# Designing a minibinder against PqqD

A histidine on an exposed β-strand marks this site on coenzyme PQQ synthesis protein D (PqqD) from Eubacteriales. The strand offers backbone hydrogen bonds, and the helices on either side carry aromatic and aliphatic side chains.

Target sequence: MAKSKQENYLDFVPVPNPKNSWSEDDKGIVTIDMVHRGFYASIAQKFFHTPRVSHIALDEYGSFLWKEIDGVQSVGDLARKMKAQFGDKAEPLYDRLVKYMQILHNNEFILFVGKDKVKP

Starting binder, 88 residues: SESDDEKIKRLLKLFSKLSPEDKADFVFFLAQTVAELEAEEAGEEEYTAVLSVPDNFDEIAEELLEKIKEKGGSFEPAFVFIEAKLNQ

A model of the two together, with the target as the first chain:
């Protein structure tokens, strides 16, 4: 049952942020080239001697999820595909998916259609 | 005067106060810190950190903190991150 004052997160539609390139290896593992912006970079610059370029490798769960994110499928659609792909290994399905989506969004790897603006 | 083991215990206590989502964010922050230390040790301009969402964030957080200790890294980035999350 939908809550009267809250948007249903399952209806949110993620899309890859176009500022981050990515690649896939021969095992299907996705690596995202992270643009040096964000909370980690702002802290790390105070404690490391030289700037580093970062690459973020996704695990098998995240790699599958990433490749399904297309700006059309909702979070609910993605949850269903994750269950179909991983079965019981995806459990607790919704909880894990939400955590993954939060990390992807907080690091600007994804945007939510109609919630975020694309920045140049 | 605070030993590395005491810093780890203090960080794990703060970690226990985080929401599940912020725990995931913190573990990812630690993975990046370890990867940065590995790159610095190797003299590399680039690093790769792994993003995962396992069932056992508590164990993973402790493992990553122990890796920071093993590499002689600073725990201050972790304290800055976790205190910012707890104060938002």

Every structure and outcome here is a computer's prediction of the interface, with no laboratory measurement behind it.

The binder's strand pairs with the target's around H55. Its second helix spans target Y40, F48 and I103, and its fourth meets target F39, I43 and F47. Each mutant is made from the baseline, the best design so far, and compared with it. Mutations are always in the binder.

## F29N/E45T/E46Q

Binder F29 rests against target Y40 and I43, E45 pairs its backbone with target V53, and E46 touches target V53 and hydrogen-bonds to H55. The mutant is predicted to bind more weakly. Q46 keeps the histidine bond, but T45 loses the pairing and N29 has no stable partner. Removing a ring from a hydrophobic patch may hurt, though the three mutations cannot be separated.

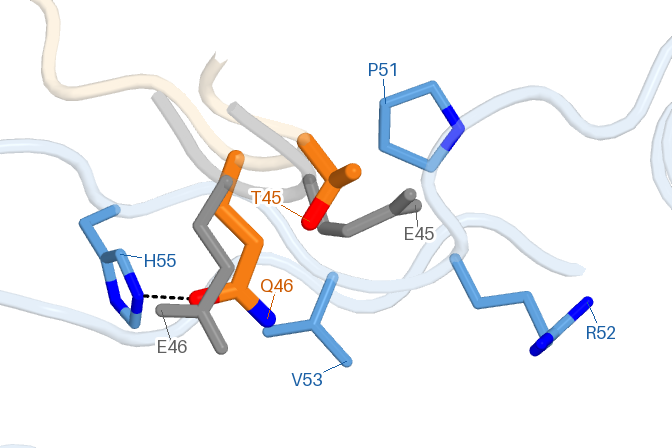
E46Q and E45T near target P51, R52, V53 and H55, with old side chains gray, new ones orange and target residues blue. Each close-up shows one of several predicted models, with close polar atoms joined by dashes; the text counts only contacts that most of the models share.

## E45V/K85R

Binder E45 pairs with target V53, while K85 only grazes target N106. Predicted binding weakens. Both replacements keep those contacts, but binder E21 and Q32 lose hydrogen bonds to target Q102 and Y40. Nothing at the mutated positions explains this.

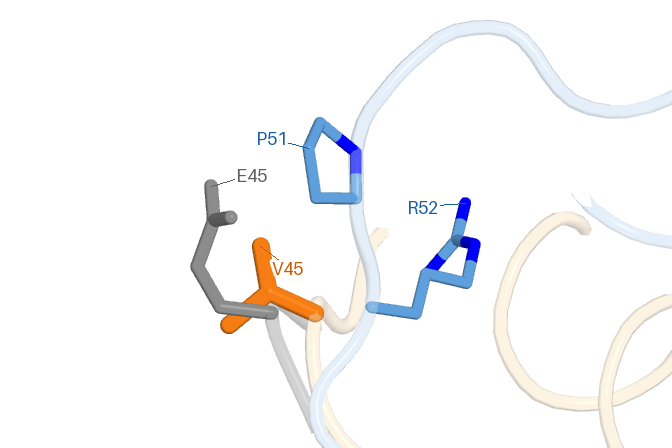
E45V beside target P51 and R52.

## E46K/V53H

Binder E46 bonds to target H55, and binder V53 nestles among target R96, K99 and Y100. This mutant is predicted to bind far more weakly, and its placement is too uncertain to read contacts from. Reversing a charge or putting a polar ring in valine's place could each be responsible.

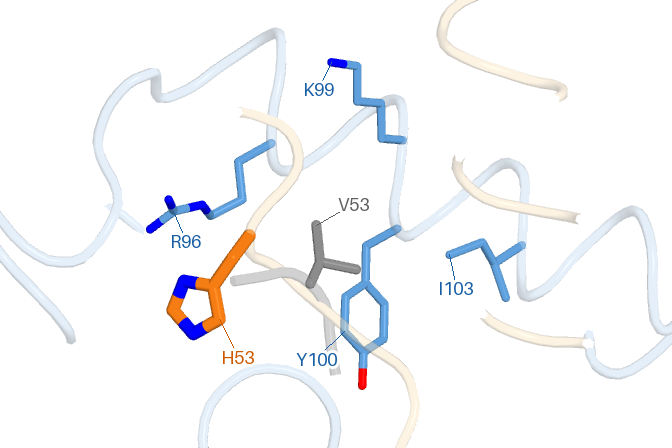
V53H with target R96, K99, Y100 and I103.

## E45D

This mutation shortens binder E45, whose backbone pairs with target V53. Predicted binding is essentially unchanged. D45 only brushes target P51, R52 and V53, while binder Y47 gains a hydrogen bond to target S54. The pairing at this end of the strand seems dispensable, and the baseline stays.

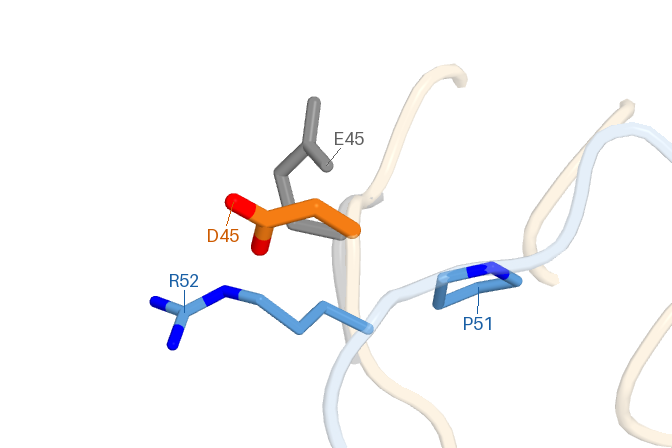
E45D near target P51 and R52.

## D25Y/E45R/F57Y

Binder D25 hydrogen-bonds to target Q102 and N106, E45 pairs with target V53, and F57 skims target K99. Much weaker binding is predicted, with no reliable docking arrangement. Tyrosine may fit poorly in aspartate's place, or arginine may be repelled by target R52, but neither idea is tested alone.

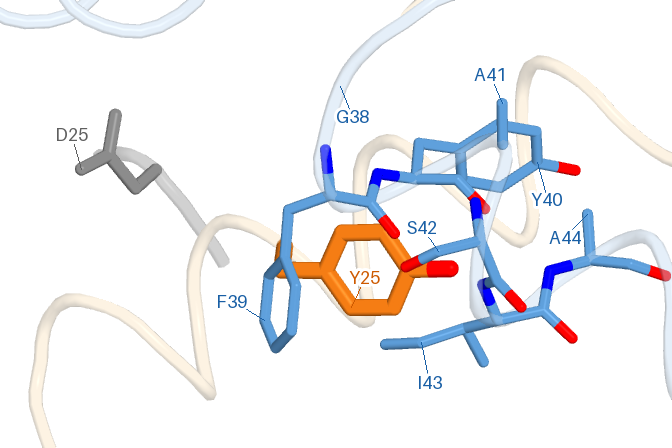
D25Y, with the mutant overlaid on the baseline's pose, near target F39, Y40 and I43.

## L51F/F57I

Binder L51 pairs its backbone with target A57 and D59 and sits against L58, Y100 and I103. Binder F57 lies at the edge of target K99. The pair is predicted to bind far more weakly. F51 keeps leucine's contacts and adds target L104, I57 has no steady partner, and binder E21 and D25 lose their bonds to target Q102. The larger ring may wedge the surfaces apart, although F57I could contribute.

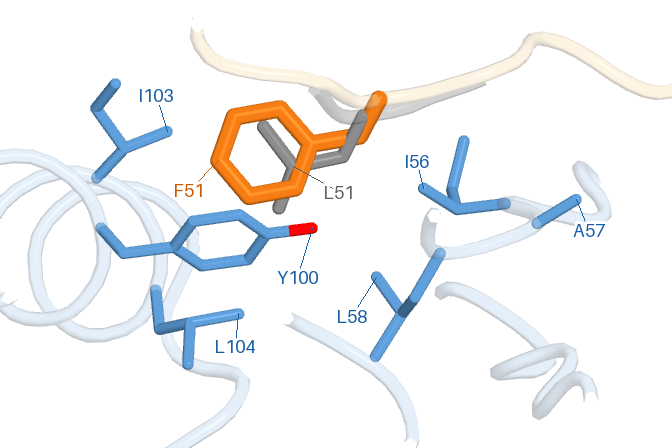
L51F among target L58, Y100, I103 and L104.

## V53Y

Binder V53 lies against target R96, K99 and Y100, with a backbone hydrogen bond to R96. With tyrosine, predicted binding falls sharply. The ring reaches target Y61, M82 and L97, but the backbone bond shifts to target D59, and hydrogen bonds to target Q102 and V53 disappear elsewhere. Accommodating a ring here probably distorts the wider interface, which would also fit the earlier histidine mutant.

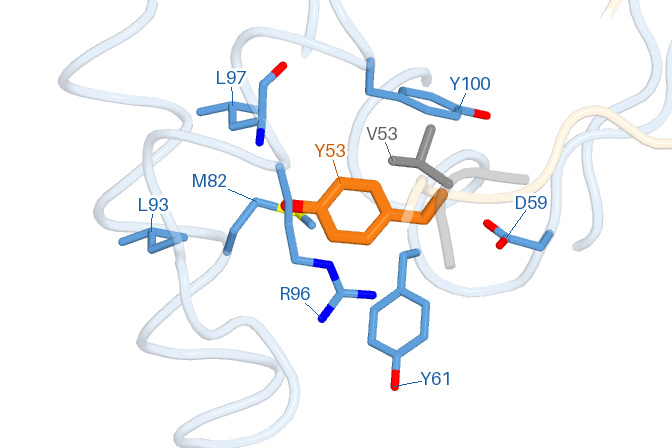
V53Y among target D59, Y61, M82, R96, L97 and Y100.

## A24Q/E45D/D55R

Binder A24 touches target K99 and I103, E45 pairs with target V53, and D55 hovers near target E91, P92 and R96. The mutant is predicted to bind more weakly. Q24 keeps alanine's partners and R55 bonds to the backbone of target E91, but binder F28 loses target I103. Since E45D alone is neutral, crowding by glutamine or a positive charge near target R96 is the likelier cause.

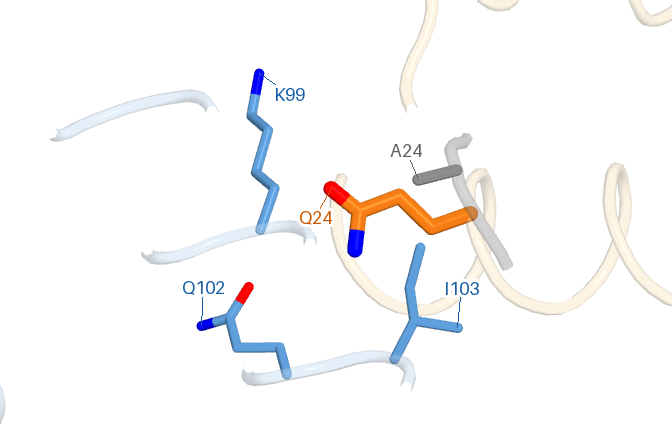
A24Q facing target K99, Q102 and I103.

## T33L/E45D

Binder T33 scarcely reaches target Y40 and F48, and E45 pairs with target V53. This mutant is predicted to bind more tightly and becomes the baseline. L33 settles against target F48, D45 keeps the pairing, and binder E36 gains a salt bridge to target R52. Given the neutral result for E45D alone, the gain probably comes from leucine covering an aromatic surface that threonine leaves open.

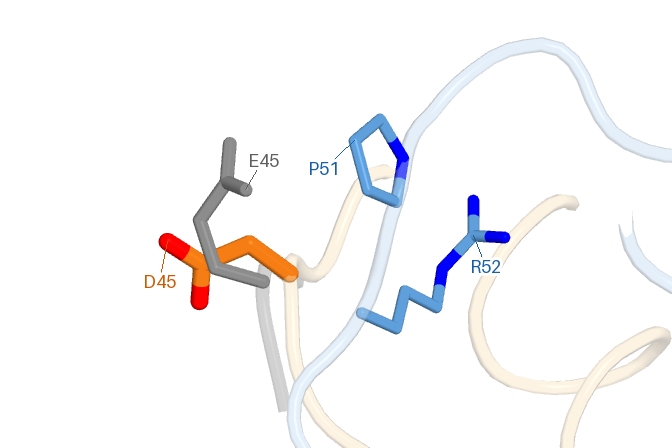
E45D alongside target P51 and R52.

## E21Q

Binder E21 leans on target Q102, with a hydrogen bond involving the backbone. The amide is predicted to bind more tightly, so Q21 is carried forward. It lies against both target K99 and Q102. A neutral side chain of the same length may be easier to bury against this helix than a charged one.

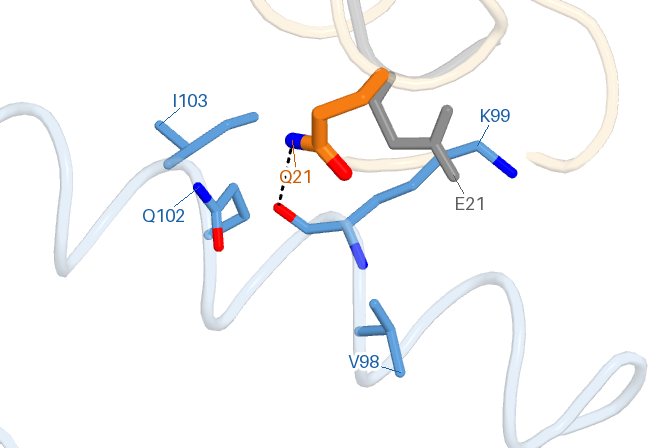
E21Q near target V98, K99, Q102 and I103.

## A24G/E36F/E76I

Binder A24 touches target K99 and E76 touches target F47. Binder E36 hydrogen-bonds to target Y40, lies on F48 and forms a salt bridge with R52. Weaker binding is predicted. G24 makes almost no contact, I76 stays on target F47, and F36 meets target F48 and T50 without either polar bond. Those lost bonds are a plausible cause, as is glycine's tendency to loosen a helix.

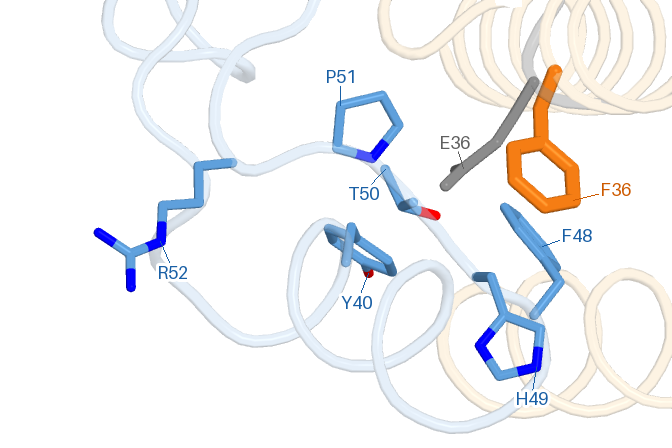
E36F near target Y40, F48, T50 and R52.

## P20E/D55E

Binder P20 is just within reach of target K99, as D55 is of target E91, P92 and R96. The mutant is predicted to bind about as well as the baseline, which stays. E20 forms a salt bridge with target K99, while E55 remains peripheral. An exposed ion pair may add little because water already solvates both charges.

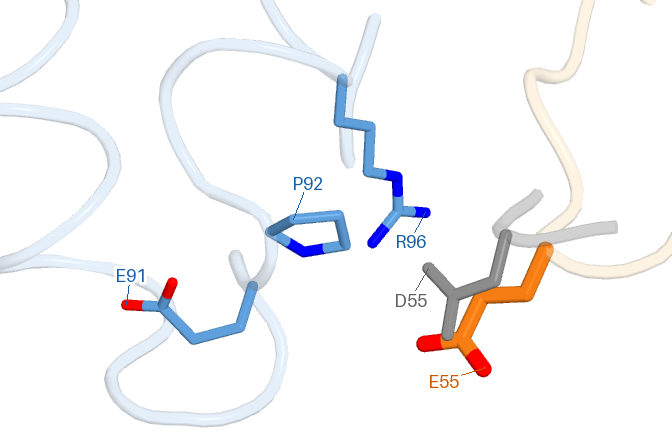
D55E beside target E91, P92 and R96.

## E36A/E40D

Binder E36 engages target Y40, F48 and R52, while E40 lies against target F48 and R52 and hydrogen-bonds to H49. Predicted binding is weaker. Neither replacement holds a steady contact, and binder E44 and D45 lose their backbone bonds nearby. Together, the long glutamates appear to secure this end of the interface.

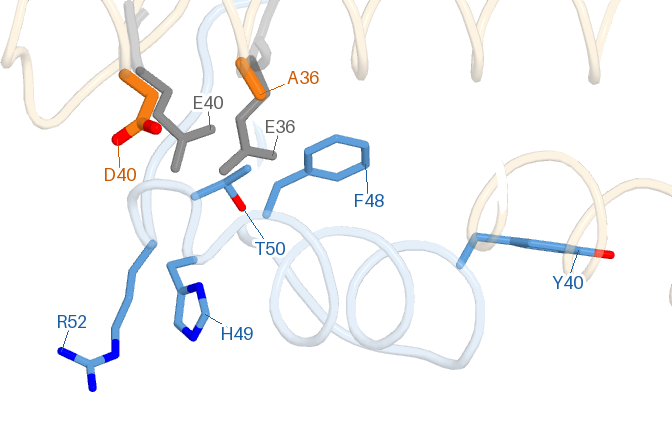
E36A and E40D facing target Y40, F48, H49 and R52.

## E40D/D45Q/S52N

Binder E40 contacts target F48, H49 and R52, D45 pairs with target V53, and S52 touches target D59. This combination is predicted to bind far more weakly. N52 keeps its partner, but D40 and Q45 only graze the target, and binder V53 loses its bond to target R96. Both ends of the binder's strand seem disturbed, with no single mutation clearly responsible.

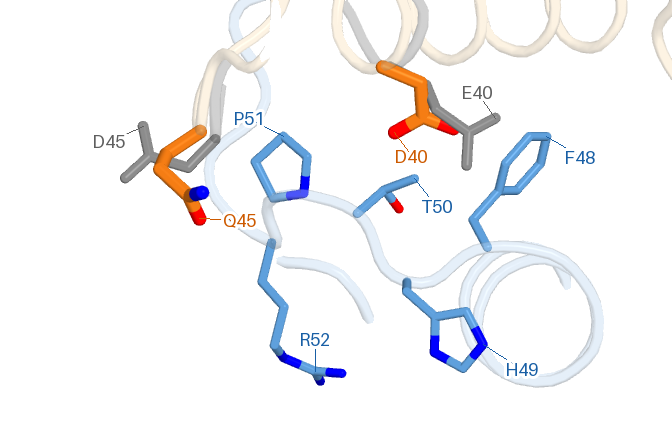
E40D and D45Q near target F48, T50, P51 and R52.

## E40D

Only binder E40, the partner of target F48, H49 and R52, is shortened here. The mutant is predicted to bind more weakly. D40 forms a salt bridge with target R52 but gives up F48 and H49. The charge is unchanged, so glutamate's extra reach probably matters.

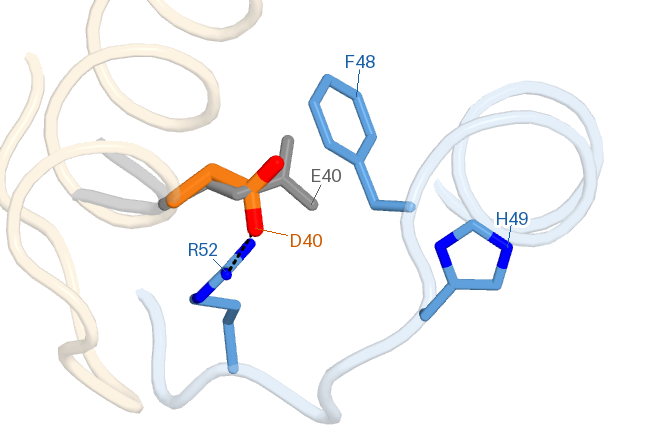
E40D with target F48, H49 and R52.

## F57L/I68A/A84S

Binder F57 skims target K99, while I68 and A84 have no steady target partner in this baseline. Tighter binding is predicted, and all three mutations are kept. L57 and A68 make no lasting contact, and S84 only brushes target F39. The contacts do not explain the gain, which might arise within the binder's own fold.

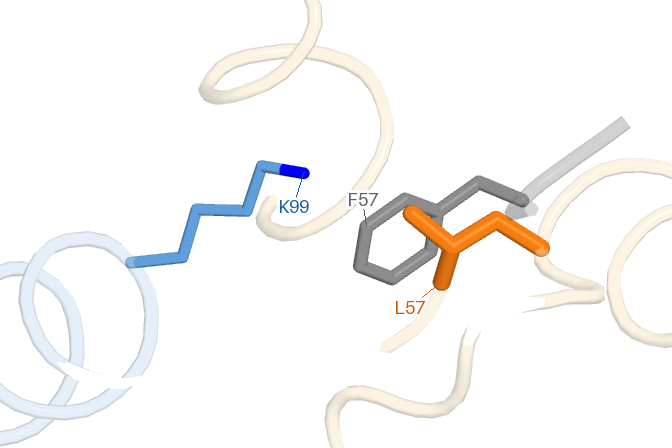
F57L near target K99.

## F81R

Binder F81 rests on target F39 and I43. With arginine, the binder is predicted to bind more weakly. R81 finds no stable partner, and binder F29, Q32 and L33 lose contacts with target I43 or Y40. A charged side chain probably suits this hydrophobic patch poorly and unsettles its neighbors.

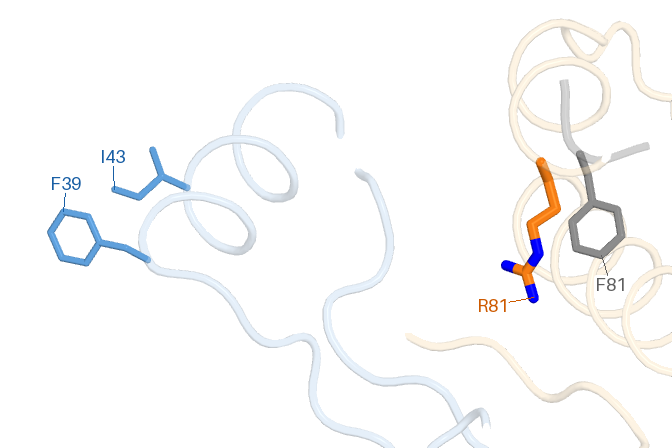
F81R facing target F39 and I43.

## Q21H/E46R

Binder Q21 lies against target K99 and Q102, now also bonding to the K99 backbone. Binder E46 touches target V53 and bonds to H55. Predicted binding drops steeply. H21 bonds to target Q102 and N106 but leaves K99, and R46 barely reaches target H55. Both mutants with a positive residue at binder position 46 fare much worse, suggesting a poor match, though neither isolates it.

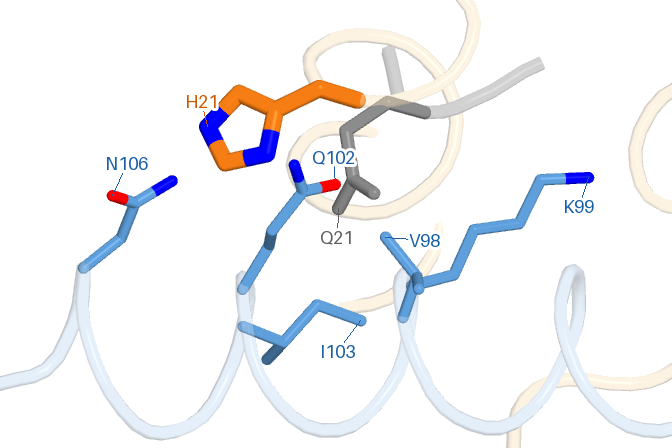
Q21H near target K99, Q102, I103 and N106.

## The best design and what the target wants

The best design carries E21Q/T33L/E45D/F57L/I68A/A84S. It has a confidently modelled interface and is predicted to bind far more tightly than the start.

Final binder: SESDDEKIKRLLKLFSKLSPQDKADFVFFLAQLVAELEAEEAGEDEYTAVLSVPDNLDEIAEELLEKAKEKGGSFEPAFVFIESKLNQ

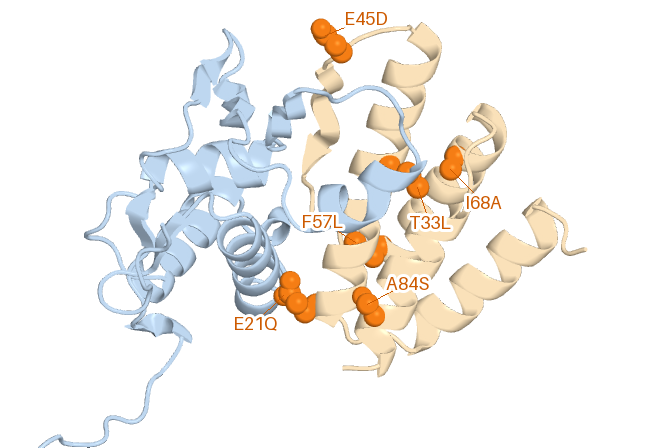
The final complex, with the target pale blue, the binder pale orange and side chains that differ from the start as orange spheres.

The predictions favor a binder strand paired with target V53, H55, A57 and D59, with aliphatic L51 and V53 on the binder meeting target Y100. They favor hydrophobic cover on the flanking helices: binder F28 on target I56 and I103, F29 and F81 on target I43, and L33 on target Y40 and F48.

Among polar residues, they favor long acids at binder positions 36 and 40 beside target R52, neutral glutamine at 21, and a hydrogen-bond partner for target H55 at 46. Binder position 45 accepts either acid.

The clearest things to avoid are a large ring at binder position 53, arginine at 81 and aspartate at 40. A ring at 51 and a positive charge at 46 are also suspect, on evidence from combined mutations. Extra contacts alone do not ensure tighter predicted binding, especially when they come at the expense of existing ones.